# A nanobody against an actinomycete pyridoxamine 5'-phosphate oxidase N-terminal domain-containing protein

Target sequence: MTAAPRPRGQRVQDARRRLDEDVDAWVATADRAGTPHLVPLSFLWDGETLLISTAAGNPTARNLRAGGRVRLTIGPTRDVVLIEGSAVVADRITDEVADAFATKTGFDPREQRDYPYFRIRPALIQAWREVNEIAGRDLMVGGEWLT

Starting nanobody: QVQLQESGGGLVQAGGSLTLSCAVSGLTFSKTPFGWFRQAPGKEREFVAAINRSGRVTYYTDSVKGRFTISRDNAKNTVFLQMNSLKPEDTAVYYCAARDSYSYGPAFYESAYDYWGQGTQVTVSS

Structure prediction before any mutation:
Amino acid sequence: MTAAPRPRGQRVQDARRRLDEDVDAWVATADRAGTPHLVPLSFLWDGETLLISTAAGNPTARNLRAGGRVRLTIGPTRDVVLIEGSAVVADRITDEVADAFATKTGFDPREQRDYPYFRIRPALIQAWREVNEIAGRDLMVGGEWLT
Amino acid sequence: QVQLQESGGGLVQAGGSLTLSCAVSGLTFSKTPFGWFRQAPGKEREFVAAINRSGRVTYYTDSVKGRFTISRDNAKNTVFLQMNSLKPEDTAVYYCAARDSYSYGPAFYESAYDYWGQGTQVTVSS
Repeated sequence: MTAAPRPRGQRVQDARRRLDEDVDAWVATADRAGTPHLVPLSFLWDGETLLISTAAGNPTARNLRAGGRVRLTIGPTRDVVLIEGSAVVADRITDEVADAFATKTGFDPREQRDYPYFRIRPALIQAWREVNEIAGRDLMVGGEWLT
Repeated sequence: QVQLQESGGGLVQAGGSLTLSCAVSGLTFSKTPFGWFRQAPGKEREFVAAINRSGRVTYYTDSVKGRFTISRDNAKNTVFLQMNSLKPEDTAVYYCAARDSYSYGPAFYESAYDYWGQGTQVTVSS
């Protein structure tokens, strides 16, 4: 009657599909005092990292330069993909990668005034739909996909 | 003063082709992304195609993919829309639009564009 929780392998496939196909994520950062900041940003997933871009003067950019810690969510709140990771400024983006970012997102940071790129490397990825999926929600721990 | 002037519209039979041109002045053309939009009678203006400043990244609405090609010629300060395999549903006024470096948003949103031409009529007969 009620469907069982998705096995981890299915959740990994579903999460990877969201990373490939979804354009935007909610991106959470904080300053050194712990004041949170939460905004939607477009992203490109390359199979290992997420690439984002925002104006250099925005709180997200300042927070990431200061600390580099980040949390993201992708998809609706009843089909959760939650990512924790660290970000670095991506100084040397090739035209091929920047073109891929623009193609996926509709947004080309090279055409904007002072929009740096940041590369986010996930350390923890969790996914669940209903409360019966809270158990087993870890898909990646310590930067490694669970088998 | 920024000016966008569309040309090349007209009456064409279904299955035919047209090339629209948009002559641009008052902007640094080589650094400017552009789009084409259209408005059919009784409908809201809709996105058709867009091109980034390098010309390497293009976007198309689904109904025109494979039939329409946006391009740019920096030497002529002109944006083109090659329209092939035209259908009666393509009948509309076509507008060229330009975005400056202060505008934000995806290329397929009308609000991402700051400058607009006057439009050129395309009519596709059965």

The site spanned the target's helical D95, D99 and A102 and the stretch from G106 to Y115. The nanobody's CDR2 lay along the helix and reached as far as target E111, while CDR3 followed the later stretch. Nanobody numbering is sequential. Each effect reported here rests on an assessment of a predicted structure, so structures and outcomes alike are computed rather than measured.

## 1. S101P

S101P in CDR3 ranked far lower than the starting design. The serine had only grazed target E111, Q112 and R113, yet the variant had no reliable pose. Such light contacts do not explain the result, though proline may have distorted the loop backbone.

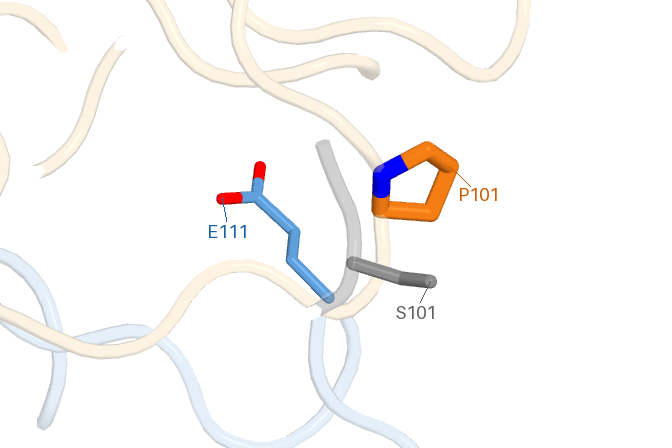
S101P near target E111, with the old side chain gray, the new one orange and target residues blue. These views use one predicted model apiece and draw its polar contacts as dashes; the text goes by what most predictions agree on, which may be fewer bonds.

## 2. R53W+Y59F+S101R

R53W+Y59F+S101R was predicted to weaken binding greatly, and its placement was uncertain. In CDR2, R53 had packed against target R110 and E111 and hydrogen-bonded to both, while Y59 had bonded to the backbone of target A102. Phenylalanine lacks the hydroxyl for that bond, but any of the substitutions could have been responsible.

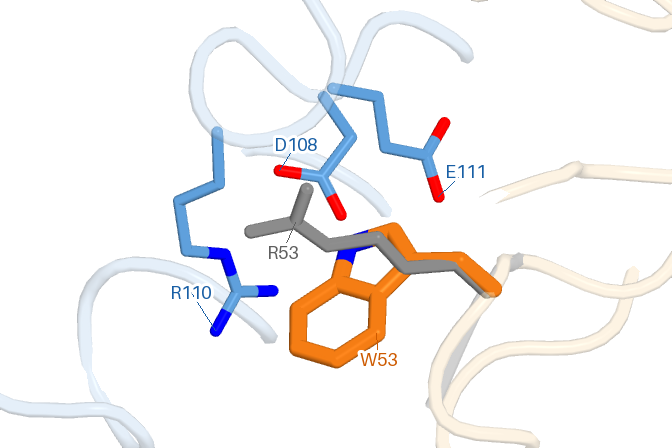
R53W, overlaid on the earlier pose, beside target D108, R110 and E111.

## 3. Y59S+Y102D+P106D

With Y59S+Y102D+P106D, the modelled interface deteriorated sharply and no dependable pose remained. The variant gave up the Y59 ring against target A102 and G106, the Y102 ring against target R113, and the proline against target G106. The combined loss of packing is a plausible cause.

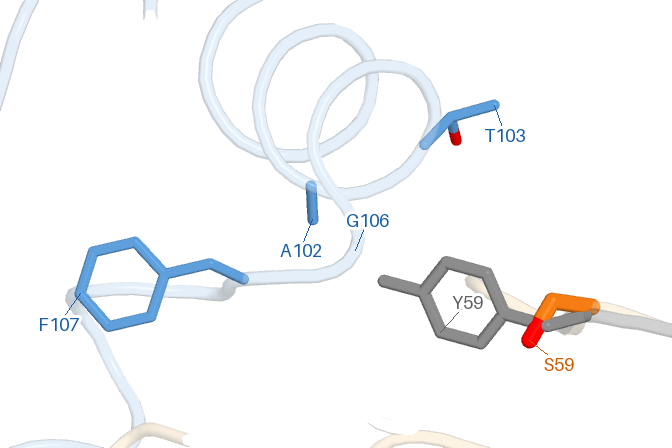
Y59S, overlaid on the earlier pose, with target A102, T103, G106 and F107.

## 4. R56Y

R56Y alone produced a large predicted loss. This CDR2 arginine had formed salt bridges with target D95 and D99, and with tyrosine the complex could not be modelled confidently. Pairing with the two acids apparently outweighed any repulsion from the nearby target R110.

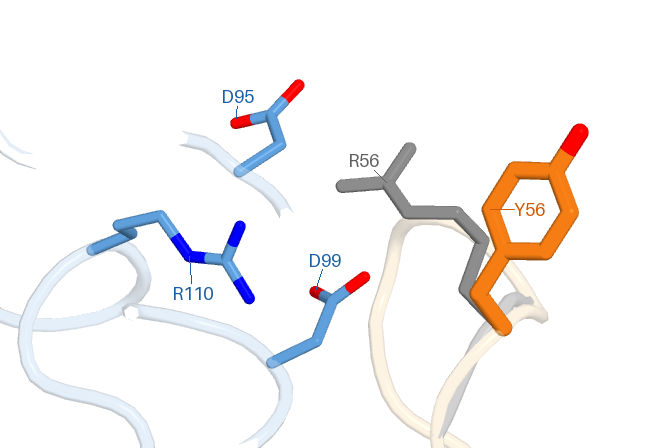
R56Y, overlaid on the earlier pose, among target D95, D99 and R110.

## 5. P33A

P33A in CDR1 ranked lower. The proline had packed against target E111, which alanine scarcely reached, and the nanobody's R53 also lost its packing on target R110. The ring probably both filled space and supported the neighbouring CDR2 contact.

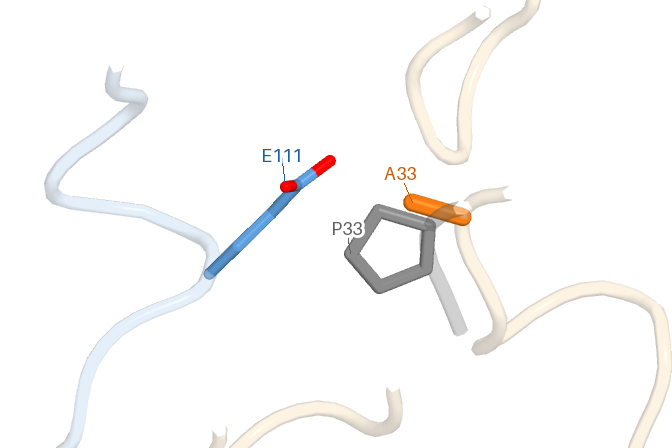
P33A next to target E111.

## 6. P106R

P106R was predicted to strengthen binding and became the running best. Where the CDR3 proline had simply rested on target G106, arginine formed a salt bridge with target D24 and hydrogen bonds to target S42 and the T105 backbone. Its length and charged tip seem to have suited a cluster of acceptors beyond proline's reach.

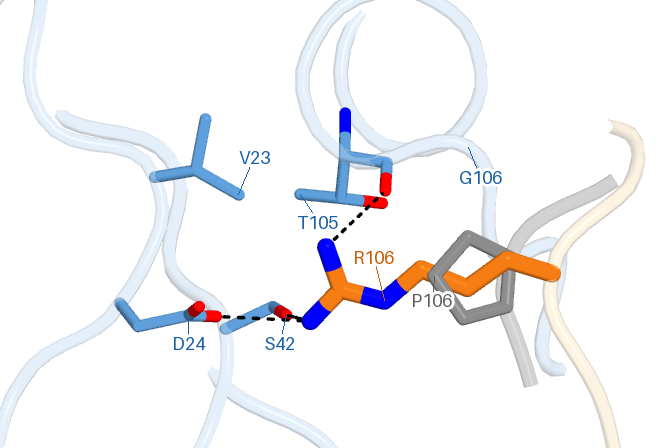
P106R with target V23, D24, S42, T105 and G106.

## 7. Y102D+Y104F

The modelled interface improved with Y102D+Y104F, and both substitutions were carried forward. The aspartate kept the tyrosine's packing on target R113 and added a salt bridge. F104 packed against target F107 and Y115 as before, suggesting that its hydroxyl had been dispensable. The new charge pair is the likelier explanation, though neither change was tested alone.

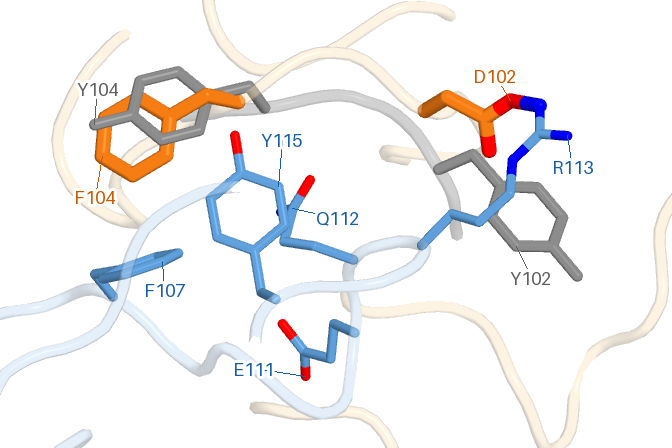
Y102D+Y104F beside target F107, Q112, R113 and Y115.

## 8. R53K+R56Q

R53K+R56Q was expected to be a much weaker binder than the running best, and it had no trustworthy pose. Lysine kept the charge at position 53 but not the guanidinium group, the probable donor to the target's R110 backbone. Neutral glutamine could not replace the salt bridges to target D95 and D99. Either change could have mattered.

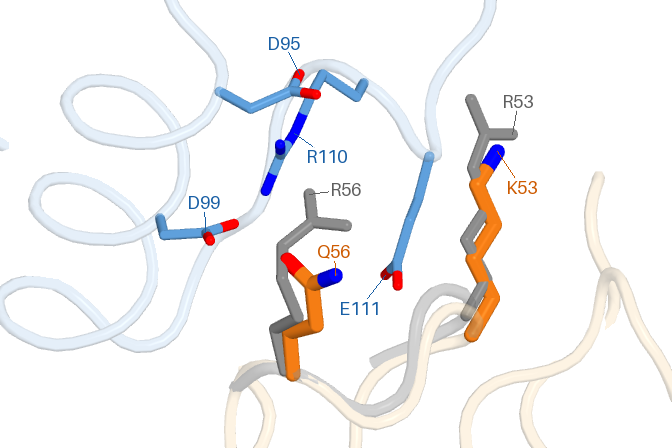
R53K+R56Q with target D95, D99, R110 and E111.

## 9. R56Q+F104W

R56Q+F104W ranked far lower. Q56 lost both salt bridges and only brushed target D99. W104 retained the packing on target F107 and Y115, and the nanobody's S103 gained a backbone hydrogen bond to target Q112. The contacts therefore point to position 56, although a cost from the larger ring cannot be excluded.

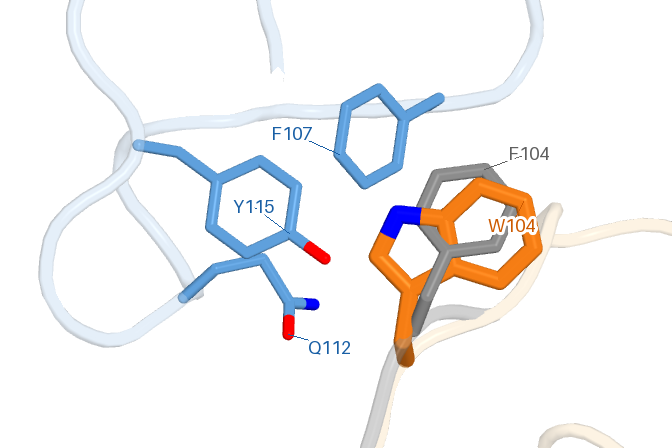
F104W against target F107, Q112 and Y115.

## 10. R53W+R99L+S103N

A large predicted loss followed R53W+R99L+S103N, leaving the pose unresolved. The variant removed the arginine lying against target R110 and E111, along with the CDR3 salt bridge from R99 to target E111. S103 had made little contact with target Q112. Tryptophan at position 53 was shared with variant 2, which makes it a suspect without isolating it.

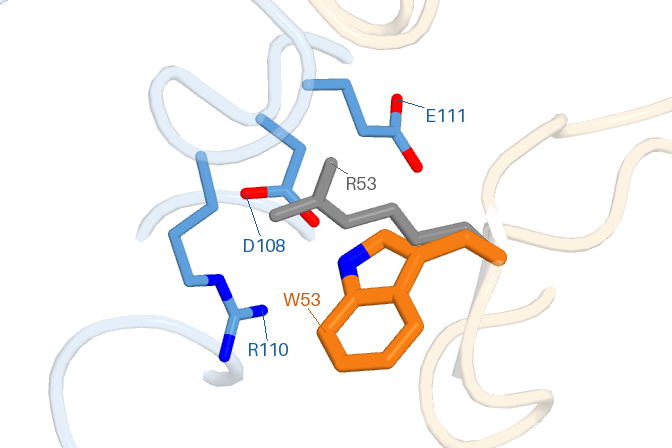
R53W, overlaid on the earlier pose, near target D108, R110 and E111.

## 11. R56S+V57A+D102Y

R56S+V57A+D102Y was predicted to weaken binding severely, and no convincing pose emerged. It removed the charged partners of target D95, D99 and R113, and shortened the valine that had packed on target D99, A102 and T103. Both CDR2 and CDR3 probably lost their hold.

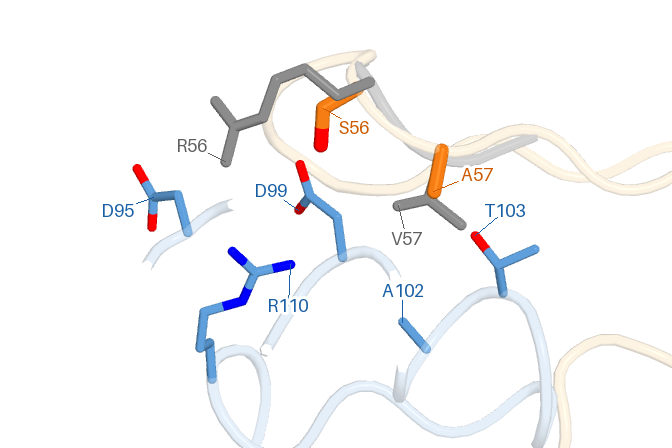
R56S+V57A, overlaid on the earlier pose, along target D95, D99, A102, T103 and R110.

## 12. P33I+Y59L

P33I+Y59L ranked far below the running best and could not be placed reliably. Isoleucine replaced the compact ring against target E111. Leucine offered neither tyrosine's flat face for target A102 and G106 nor a hydroxyl for the A102 backbone. Hydrophobic bulk was apparently insufficient in at least one of these positions.

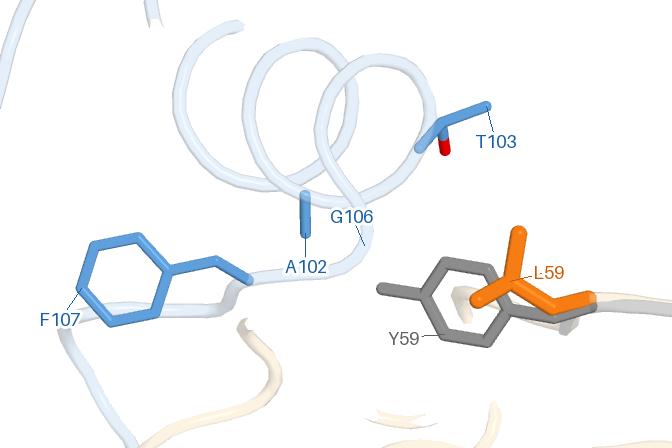
Y59L, overlaid on the earlier pose, by target A102, T103, G106 and F107.

## 13. N52T+R56S+D102Y

The modelled interface deteriorated markedly with N52T+R56S+D102Y. In CDR2, T52 packed on target E111 instead of hydrogen-bonding to target D108, and S56 offered a hydrogen bond to target D99 in place of the salt bridges. Y102 still packed on target R113, but without the charge pairing. Neutral contacts seem to have been poor replacements on this charged surface.

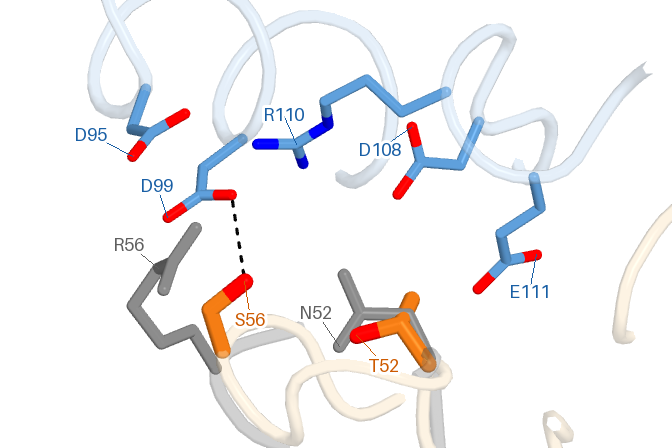
N52T+R56S with target D95, D99, D108, R110 and E111.

## 14. R99W+S103K+F108W

R99W+S103K+F108W, all in CDR3, gave a predicted gain and became the running best. W99 traded the salt bridge to target E111 for packing on target F107, and W108 extended the phenylalanine's contact with target G106 to T105. K103 hydrogen-bonded to target Q112 through its backbone, so its charge had no evident role.

The nanobody's D102 also gained a hydrogen bond to the target's R113 backbone, and F104 bonded through its own backbone to target Y115. The larger rings may have seated the loop more closely, but the credit cannot be divided.

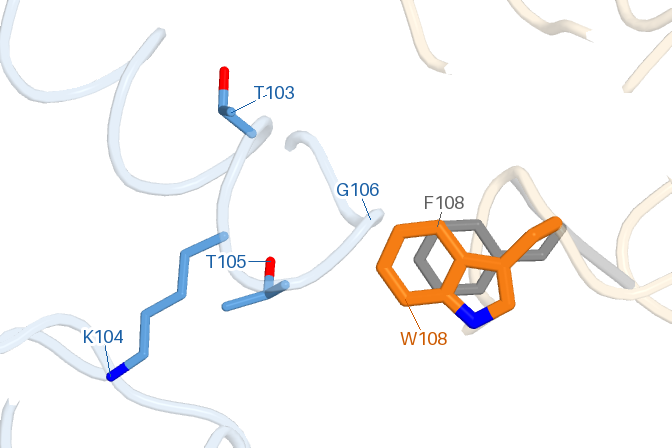
F108W against target T103, K104, T105 and G106.

## 15. Y59L+G105L+R106L

Y59L+G105L+R106L was expected to be a far weaker binder, with no credible pose. Leucine could reproduce neither Y59's bond to target A102 nor R106's polar contacts with target D24, S42 and T105. It also added bulk where the nanobody's glycine had passed lightly over target G106 and F107. All three changes were plausible liabilities.

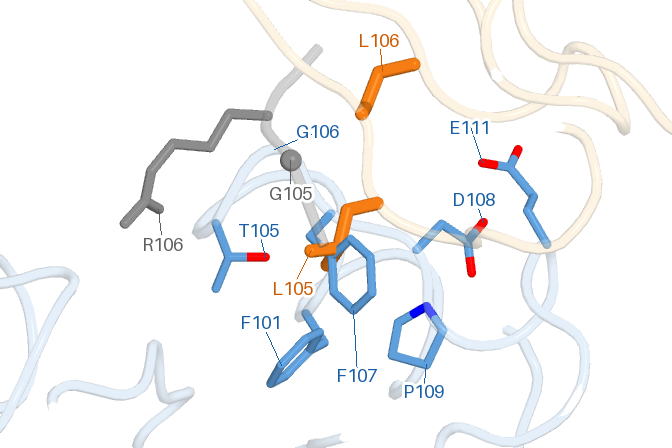
G105L+R106L, overlaid on the earlier pose, near target T105, G106, F107 and D108.

## 16. G105I+W108F

G105I+W108F ranked much lower. I105 made only glancing contact with target F107, and F108 had no consistent contact where tryptophan had covered target T105 and G106. Elsewhere, the nanobody's V57 lost its packing on target T103, W99 lost its packing on target F107, and F104 lost its bond to target Y115. Since earlier designs had accommodated F108, branched isoleucine may have displaced the loop, though this was not isolated.

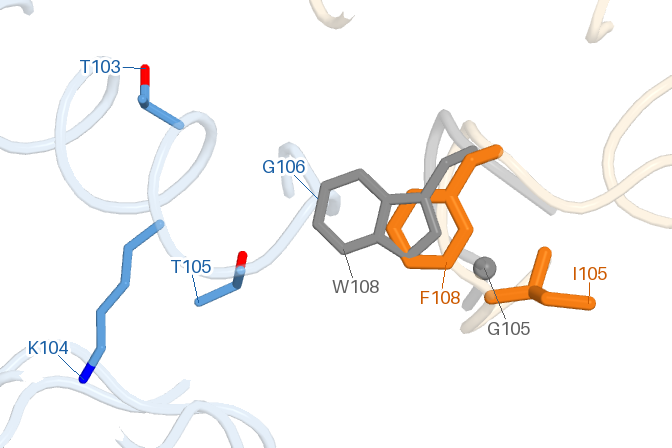
G105I+W108F beside target T103, K104, T105 and G106.

## The best design and what the target wants

Variant 14 was the best overall, carrying R99W+Y102D+S103K+Y104F+P106R+F108W. It ranked far higher than the start and had a confidently predicted interface.

Final nanobody: QVQLQESGGGLVQAGGSLTLSCAVSGLTFSKTPFGWFRQAPGKEREFVAAINRSGRVTYYTDSVKGRFTISRDNAKNTVFLQMNSLKPEDTAVYYCAAWDSDKFGRAWYESAYDYWGQGTQVTVSS

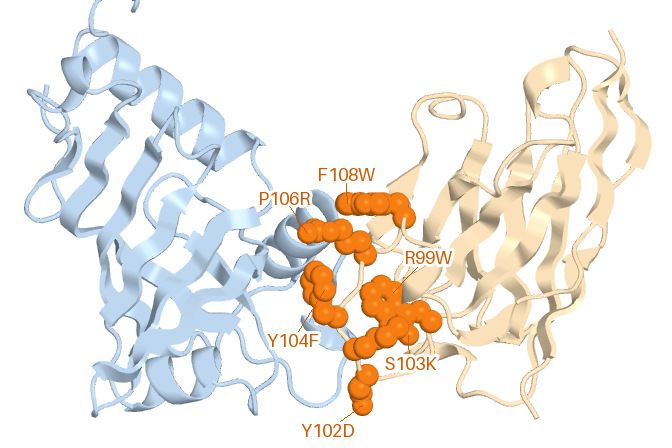
The final complex, with the target pale blue, the nanobody pale orange and the substituted side chains as orange spheres.

The predictions favor complementary charges at separate points on the target. The clearest cases, each supported by a single substitution, were nanobody R56 against target D95 and D99, and nanobody R106 against target D24, S42 and T105. An aspartate at position 102, facing target R113, was favored on less direct evidence.

Between these anchors, the models favor rings in CDR3: W99 and F104 on target F107, and W108 on target T105 and G106. The salt bridge from position 99 to target E111 could be given up in that setting. They also favor keeping nanobody P33 against target E111. The nanobody's N52, R53, V57 and Y59 look worth retaining for their hydrogen bonds and packing, although they were only changed in combinations.

The predictions argue against neutral residues at nanobody position 56, proline at 101 and alanine at 33, and more tentatively against tryptophan at 53 or bulky replacements for the glycine at 105.